# Side-chain substitutions in a minibinder against a type VI secretion protein

The target is a type VI secretion protein from Alphaproteobacteria, possibly a single domain of it, and the binder is an 87-residue miniprotein.

Target sequence: MIGTAYAVVDGIDGRTHHIKLPDIESSGDSAPGSIVELRSFEDAKGNRRVALAARSDLSIEAQTTASGATWLDRQLVARDPADLAGGFGLEVKQAMEARAEHLVREGMARRDGERILFNRNLIGTIRQRELDVLGNRLATETGAPFQKYADGEFVAGAYSRRFALASGRFAMIDDGLGFKLVPWTPSIETHIGQHISGVGRTDGGVDWSFGRKRGLGL

Starting binder sequence: MRRRDLVVRGRLVQVAPDPFGGEDPEVIVTLDGRRHRFVVPADEPTSVDGDALDSDTVERALRALAKGPDATLREPNLTITVRRRRR

Computed backbone of the complex, before any changes:
Amino acid sequence: MIGTAYAVVDGIDGRTHHIKLPDIESSGDSAPGSIVELRSFEDAKGNRRVALAARSDLSIEAQTTASGATWLDRQLVARDPADLAGGFGLEVKQAMEARAEHLVREGMARRDGERILFNRNLIGTIRQRELDVLGNRLATETGAPFQKYADGEFVAGAYSRRFALASGRFAMIDDGLGFKLVPWTPSIETHIGQHISGVGRTDGGVDWSFGRKRGLGL
Amino acid sequence: MRRRDLVVRGRLVQVAPDPFGGEDPEVIVTLDGRRHRFVVPADEPTSVDGDALDSDTVERALRALAKGPDATLREPNLTITVRRRRR
């Protein structure tokens, strides 16, 4: 009979983890080779909960020279660096070194003695460069203007397409006058092709509101 | 012992349907003469030391699990046996 699912994660701690999932949908759209964070915990009622969050669609190797803001970049600038051990942890350490050298070559970091100093707002700068390249290409292809998106701004339109970039997953929101590229979350995927709305957050995401539908008479 | 919270950051190797429907199968992996035996509990995570078994070997073990109870995979230096735990 059909039962639960499981995930296997090659941890940065040097261990291979086998974790039961309540169902296969709990893994979302994460593919083998991607970077994830999985949490298994007891909630306040004592029920076992499992959450799997996508952290990068790119393999560690692909991230080292990627044009967007990568999970490796987030590790490089983290104030509280992860403890990396054996196995995959060593692969991550080596990839972080390669990424740092790449960022120096691209002018996003500089060497200062034995250290590498990263530019201010490294993540935001690289992410916006990648979004601008995609947005300008889509504007040329569709004939619709690419509209930049800012914190606190109202965002509304048809969720028409999803993109998996090095900087993360993004949704194309088309309001009939142009389009925006905003961070994608699993909560909006069931609304593809539909009009959705929300408010931008300072971290770059959107607080989506899935309010009550209007009746057929609009 | 009480079950513990777990936070795992890493590379996703596989996601697959559980072929045992929540049973706790016993998995025995012999690699290069070394034997690794574990039970896959239905209600808690199982972690295997990655230094002892590489991700390719773990993937093969999980493919054996996906074939169902009492499956066996044999290769020159690798044997994986999946058994239903005795009641």

No binding has been measured; all structures and effects described here are computed predictions.

## The site

The interface is built largely from backbone hydrogen bonds between strands. The binder's first strand, L6 to P17, pairs with the target segment from G33 to S40 and with the one from Y6 to I12. Along it, binder R9 forms a salt bridge with target E37, binder R11 pairs with target D10 and E91, and binder L12 rests against target S30, A31 and V36. The binder's fourth strand runs beside target T16 to H18, a stretch that its first helix also touches.

Each variant is compared with the reference, the best design so far, which is initially the starting binder. Substitutions always refer to binder residues.

## D5E and V40M

Together, D5E and V40M are predicted to be binding-neutral. In a binder loop, the longer glutamate keeps the aspartate's contact with target F41 and adds a salt bridge to target R39. In the third strand, V40 only grazes target H18 and K20, and methionine finds no lasting partner. Binder L12 also loses contact with target A31. These changes may cancel or may each matter little, and neither substitution is kept.

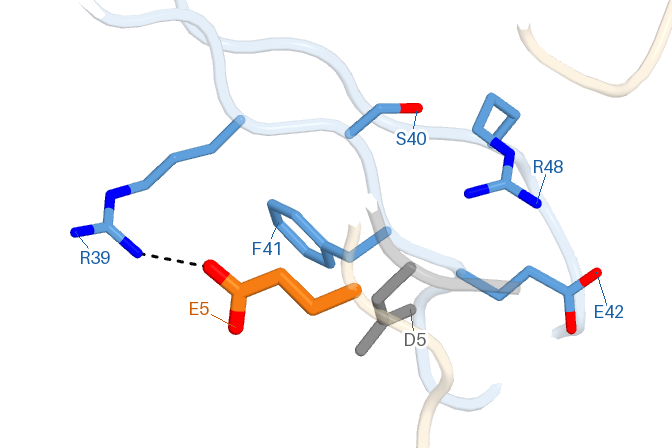
D5E near target R39, F41 and R48, with the old side chain in gray, the new one in orange and target residues in blue. Each close-up shows one of several predicted models, with close polar atoms joined by dashes; the text counts only contacts that most of the models share.

## E59L

E59L leaves the design a stronger predicted binder. The glutamate, in the first helix, has no stable contact with the target, whereas leucine lies against target T16. A nonpolar side chain can cover the threonine's methyl group, which plausibly contributes to the gain. Elsewhere, binder D49 gains a salt bridge to target R15, and the backbone of binder A66 gains a hydrogen bond to target Y6. This variant becomes the reference.

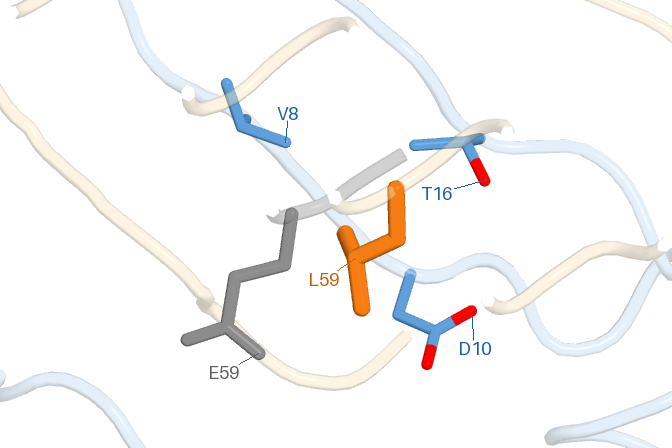
E59L near target V8, D10 and T16, with the old binder superimposed on the new pose.

## V48I

V48I is expected to leave complex formation essentially unaffected. This fourth-strand position bonds to target T16 through the backbone, which valine and isoleucine do alike. Neighboring binder D49 gains packing against target R15, without evident benefit. The reference keeps valine.

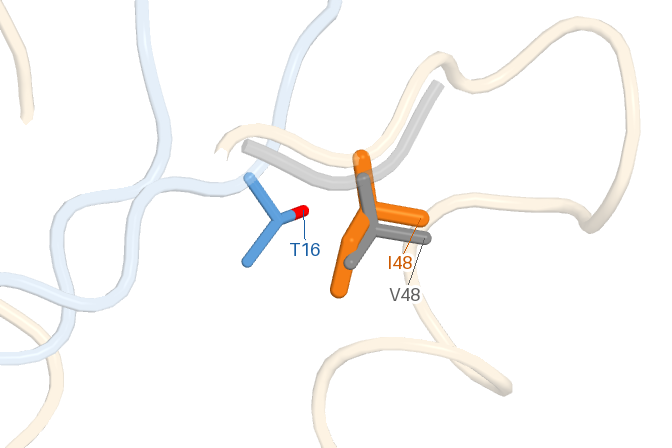
V48I beside target T16.

## R11Y

Variant R11Y shows a large loss in predicted affinity. In the reference, this first-strand arginine bonds to the backbone of target D10, forms salt bridges with target D10 and E91, and lies against target G33 and F88. With tyrosine, the binder has no reliable placement, so new contacts cannot be described. Removing a positive charge from an acidic patch is a likely cause. Arginine stays.

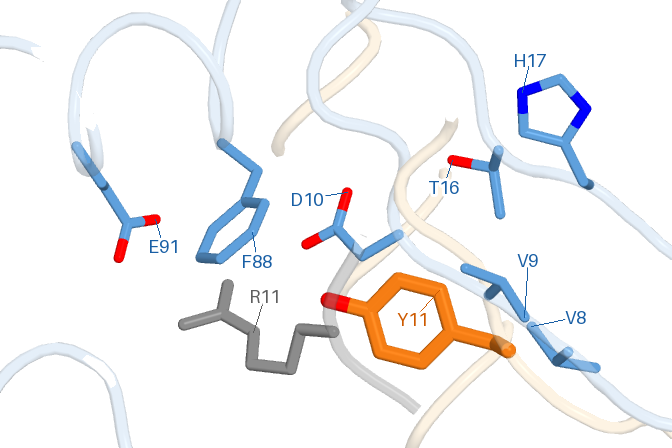
R11Y superimposed on the reference pose, near target D10, F88 and E91.

## V7E

Predicted binding after V7E remains comparable. The first-strand valine touches target E37 and R39, while glutamate keeps only the R39 contact. Elsewhere, binder D5 gains a salt bridge to target R48, and binder L6 replaces binder V8 against target I19. An acid placed near both a negative and a positive residue may gain little overall. The substitution is not kept.

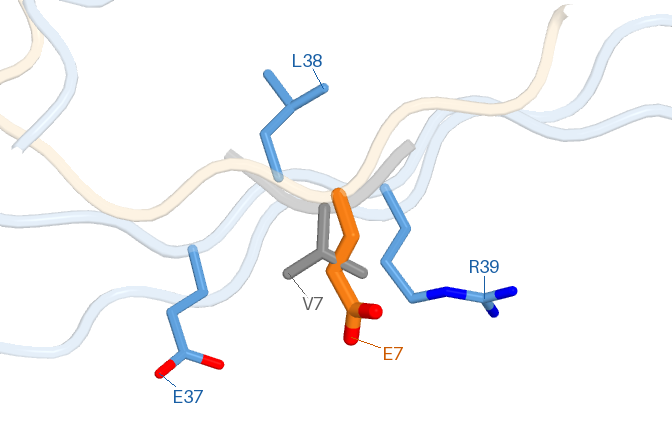
V7E beside target E37, L38 and R39.

## D5M

D5M is computed to be binding-neutral. Methionine preserves the loop's contact with target F41 and also reaches target R39. Together with the earlier variant containing D5E, this suggests that position 5 does not need a negative charge and gains little from extra length. The reference is unchanged.

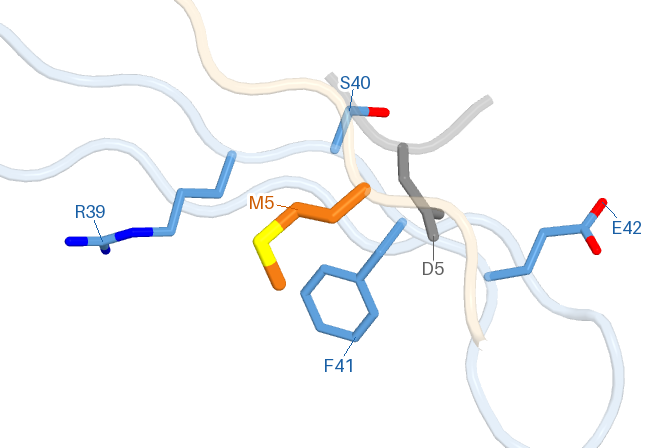
D5M beside target R39, S40, F41 and E42.

## R11F

R11F leaves the design a far weaker predicted binder. The complex cannot be modelled with confidence. Phenylalanine might seem a natural partner for target F88, but it cannot reproduce arginine's salt bridges to target D10 and E91. Since tyrosine fares similarly, its hydroxyl is unlikely to be the source of the trouble. R11 is retained.

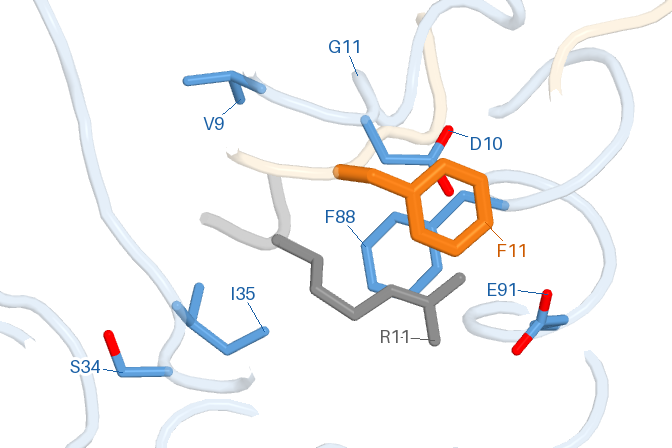
R11F superimposed on the reference pose, near target D10, S34, F88 and E91.

## L12G

L12G is predicted to disfavor complex formation. Glycine keeps the first strand's backbone bonds to target G33 and S34 but gives up leucine's packing against target S30, A31 and V36. Nearby, binder V8 loses contact with target V9 and I19, and binder Q14 stops packing against target V8. New contacts from binder D5 to target R48 and from binder P19 to target Y6 do not compensate. Lost nonpolar burial and a more flexible strand are both plausible causes, and leucine stays.

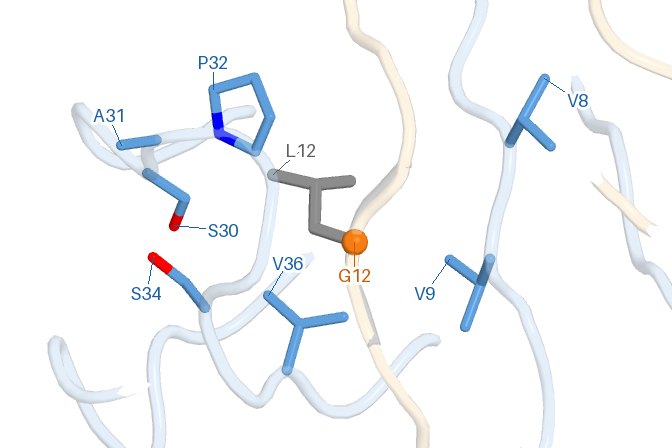
L12G near target S30, A31, S34 and V36.

## R11Y and L12S

The variant combining R11Y and L12S shows a large loss in predicted affinity. It removes both the charge facing target D10 and E91 and the nonpolar bulk beside target V36, and no dependable bound arrangement emerges. R11Y alone already causes a large loss, so the serine's own effect cannot be read here. Neither is kept.

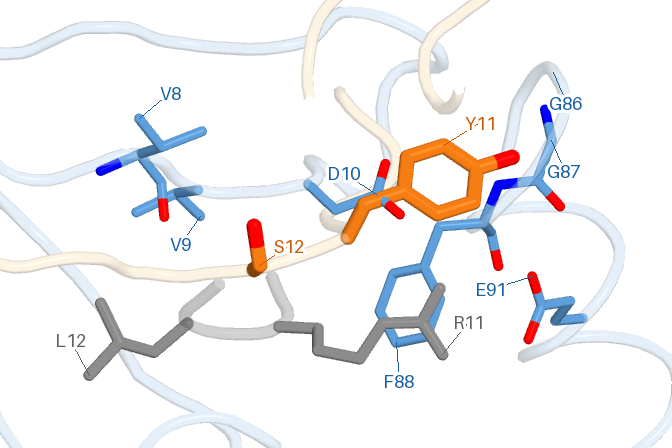
R11Y and L12S superimposed on the reference pose, near target D10, F88 and E91.

## G10R

Predicted binding after G10R deteriorates sharply. The glycine sits in the first strand, bonded to the backbone of target V36, and the variant's position on the target is too uncertain to assign contacts. Glycine fits where other residues cannot, so a reasonable inference is that arginine lacks room between the neighboring target strands. The reference keeps glycine.

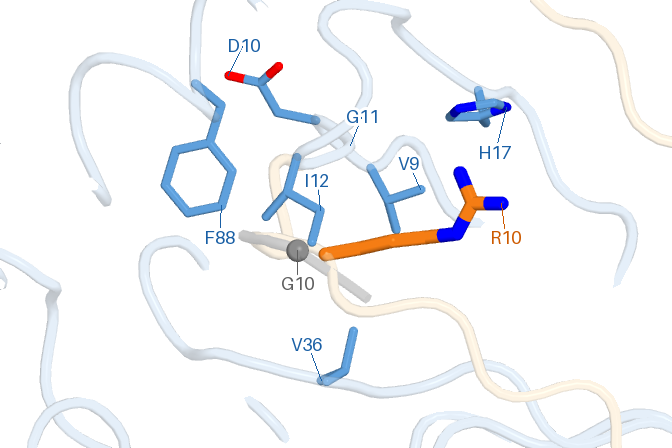
G10R near target V9, I12, H17 and V36.

## D18Q and V40L

The pair D18Q and V40L is predicted to be binding-neutral. In the loop after the first strand, glutamine keeps the backbone bond to target T4 and the contact with target A5. It loses aspartate's salt bridge to target K20 but adds packing against target T4 and Y6, which may be an even trade. At position 40, leucine touches target H18, as valine does in the current reference. Neither substitution is carried forward.

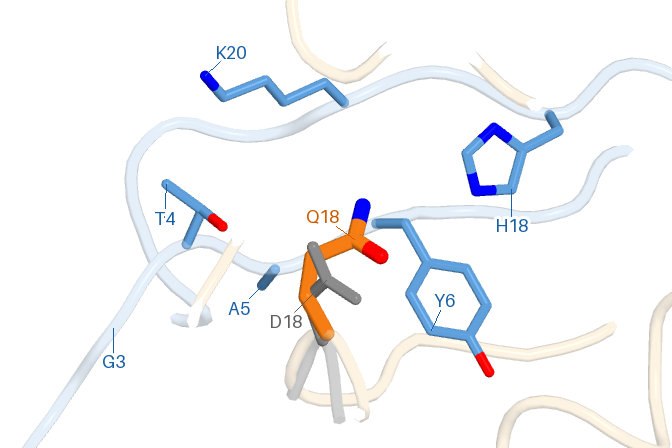
D18Q near target T4, A5, Y6 and K20.

## V48I and R63A

V48I with R63A leaves the design a stronger predicted binder. Isoleucine preserves the backbone bond to target T16, and binder D49 again gains packing against target R15. Position 63, in the first helix, makes no persistent target contact as either arginine or alanine.

Because V48I alone is neutral on the same reference, the gain appears to need R63A, by itself or in combination. The contacts do not explain why, although alanine's preference for helices might steady the binder. Both substitutions join E59L in the new reference.

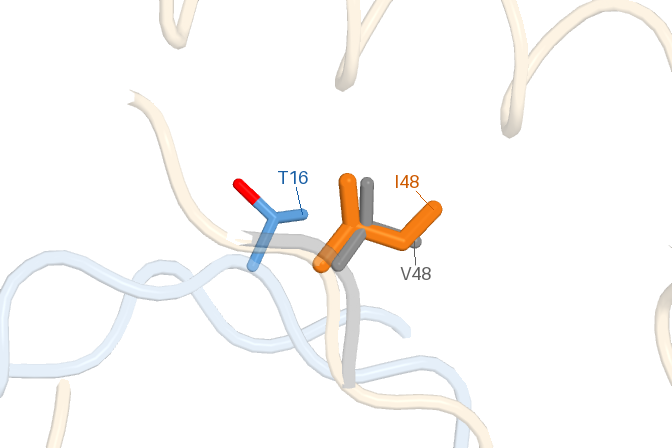
V48I next to target T16.

## V7T

V7T is expected to have little effect on complex formation. Threonine has nearly the shape of valine and keeps its contacts with target E37 and R39. Elsewhere, the backbone bond from binder D43 to target M1 disappears. As with V7E, a polar group seems acceptable beside these charged residues but offers no advantage, so valine stays.

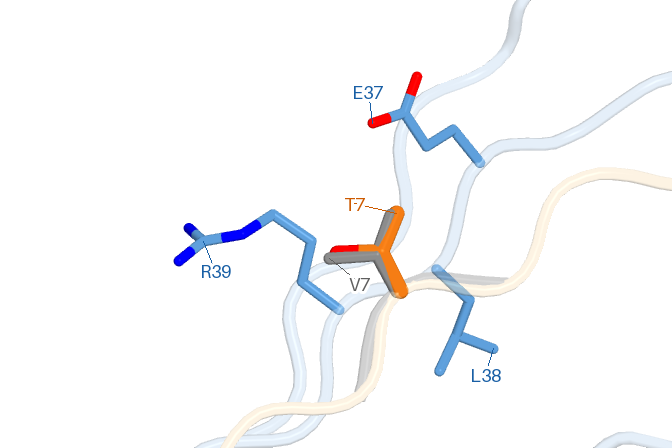
V7T beside target E37, L38 and R39.

## R11M and L12M

The variant with R11M and L12M shows a large loss in predicted affinity. It has no trustworthy pose from which to read contacts. Methionine is long and flexible like arginine but offers no charge to target D10 and E91, which fits the earlier results at position 11. A contribution from L12M cannot be excluded, and both are set aside.

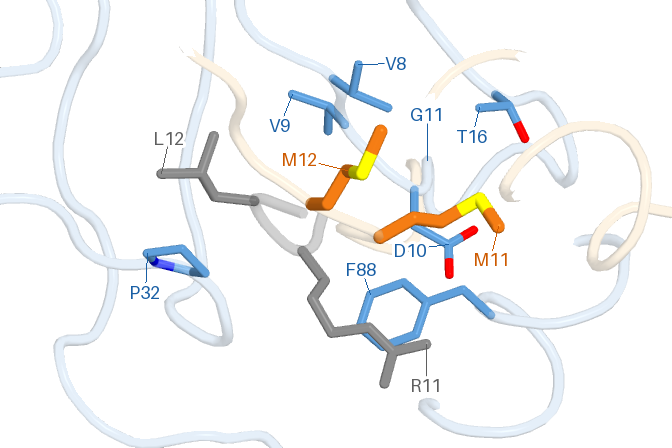
R11M and L12M superimposed on the reference pose, near target D10, P32 and F88.

## R11V and T46N

Predicted binding after R11V and T46N deteriorates greatly. The binder's placement is again uncertain. Valine suits a strand but cannot form arginine's salt bridges. Asparagine, which is less suited to strands, replaces a fourth-strand threonine bonded to the backbone of target H18. Either substitution could contribute, and neither is kept.

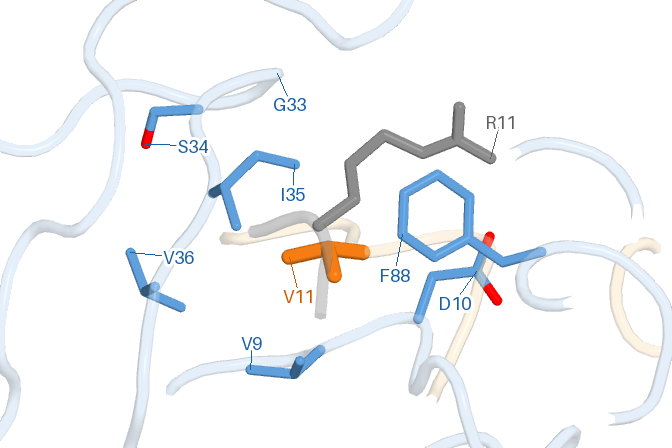
R11V superimposed on the reference pose, near target D10, G33 and F88.

## L6W and D49Q

Together, L6W and D49Q are a large loss for predicted binding. At the start of the first strand, leucine contributes only a backbone bond to target S40. Tryptophan keeps that bond and adds packing against target I19, L38, R39, S40 and V50. In the loop after the fourth strand, glutamine replaces aspartate's salt bridge and packing with a hydrogen bond to the same partner, target R15. Binder D43 also loses its backbone bond to target M1, while binder D18 gains contact with target T4.

The lost charge pair or strain from the bulky ring could be responsible, and this variant cannot separate them. A more extensive contact does not guarantee a better prediction. The reference stands.

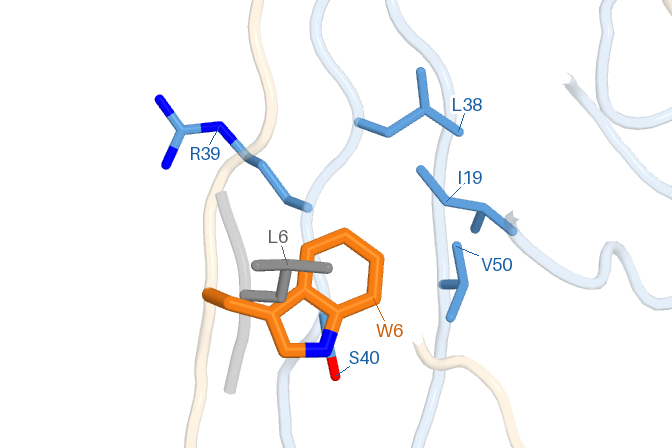
L6W near target I19, L38, R39, S40 and V50.

## V40I

V40I leaves the design a stronger predicted binder. Both side chains reach from the third strand to target H18. Elsewhere, binder R2 gains packing and a salt bridge with target E42, and binder S47 gains contact with target R15.

Isoleucine adds a carbon while retaining valine's strand-favoring β-branch, which may improve the fit. Methionine and leucine lack that branch and bring no gain, though each appears only alongside another substitution and on an earlier reference. V40I is carried into the new reference.

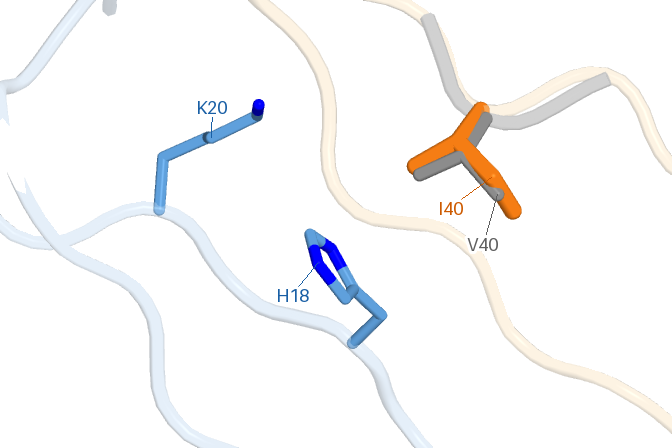
V40I beside target H18 and K20.

## T46S

T46S is predicted to strongly disfavor complex formation. Serine keeps the fourth strand's backbone bond to target H18. Binder R2, D18 and S47 lose packing against target E42, Y6 and R15, respectively, while binder L6 and P45 gain it against target I19, and binder V15 against target A7. These scattered shifts do not explain so large a loss. Threonine's β-branch may help hold the strand in shape, and it is retained.

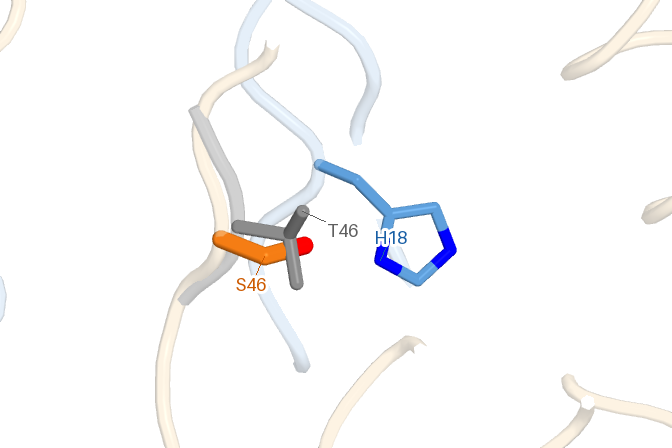
T46S beside target H18.

## The resulting design

The best design carries V40I, V48I, E59L and R63A. It is predicted to bind far better than the starting binder, and its interface is modelled with confidence.

Final binder sequence: MRRRDLVVRGRLVQVAPDPFGGEDPEVIVTLDGRRHRFVIPADEPTSIDGDALDSDTVLRALAALAKGPDATLREPNLTITVRRRRR

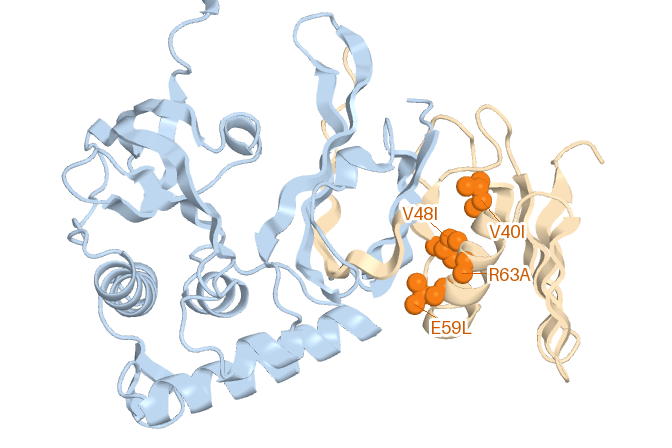
The final complex, with the target in pale blue, the binder in pale orange and side chains that differ from the start as orange spheres.

## What this target wants from a binder

The predictions favor backbone pairing through the binder's first and fourth strands, supported by a few particular side chains. In the first strand, these are a compact glycine at 10, a positively charged arginine at 11 facing target D10 and E91, and a nonpolar leucine at 12 against target S30, A31 and V36. In the fourth strand, they favor threonine at 46, opposite target H18.

Around this core, predicted binding benefits from leucine at binder position 59 against target T16 and isoleucine at 40 against target H18. Alanine at 63 helps in the company of isoleucine at 48, for reasons the contacts do not reveal. Binder positions 5 and 7 tolerate the alternatives tried.

The predictions argue against a bulky residue at binder position 10, an uncharged one at 11, removal of the side chain at 12, and the combination of L6W with D49Q. At position 46, even the small step from threonine to serine is predicted to be costly.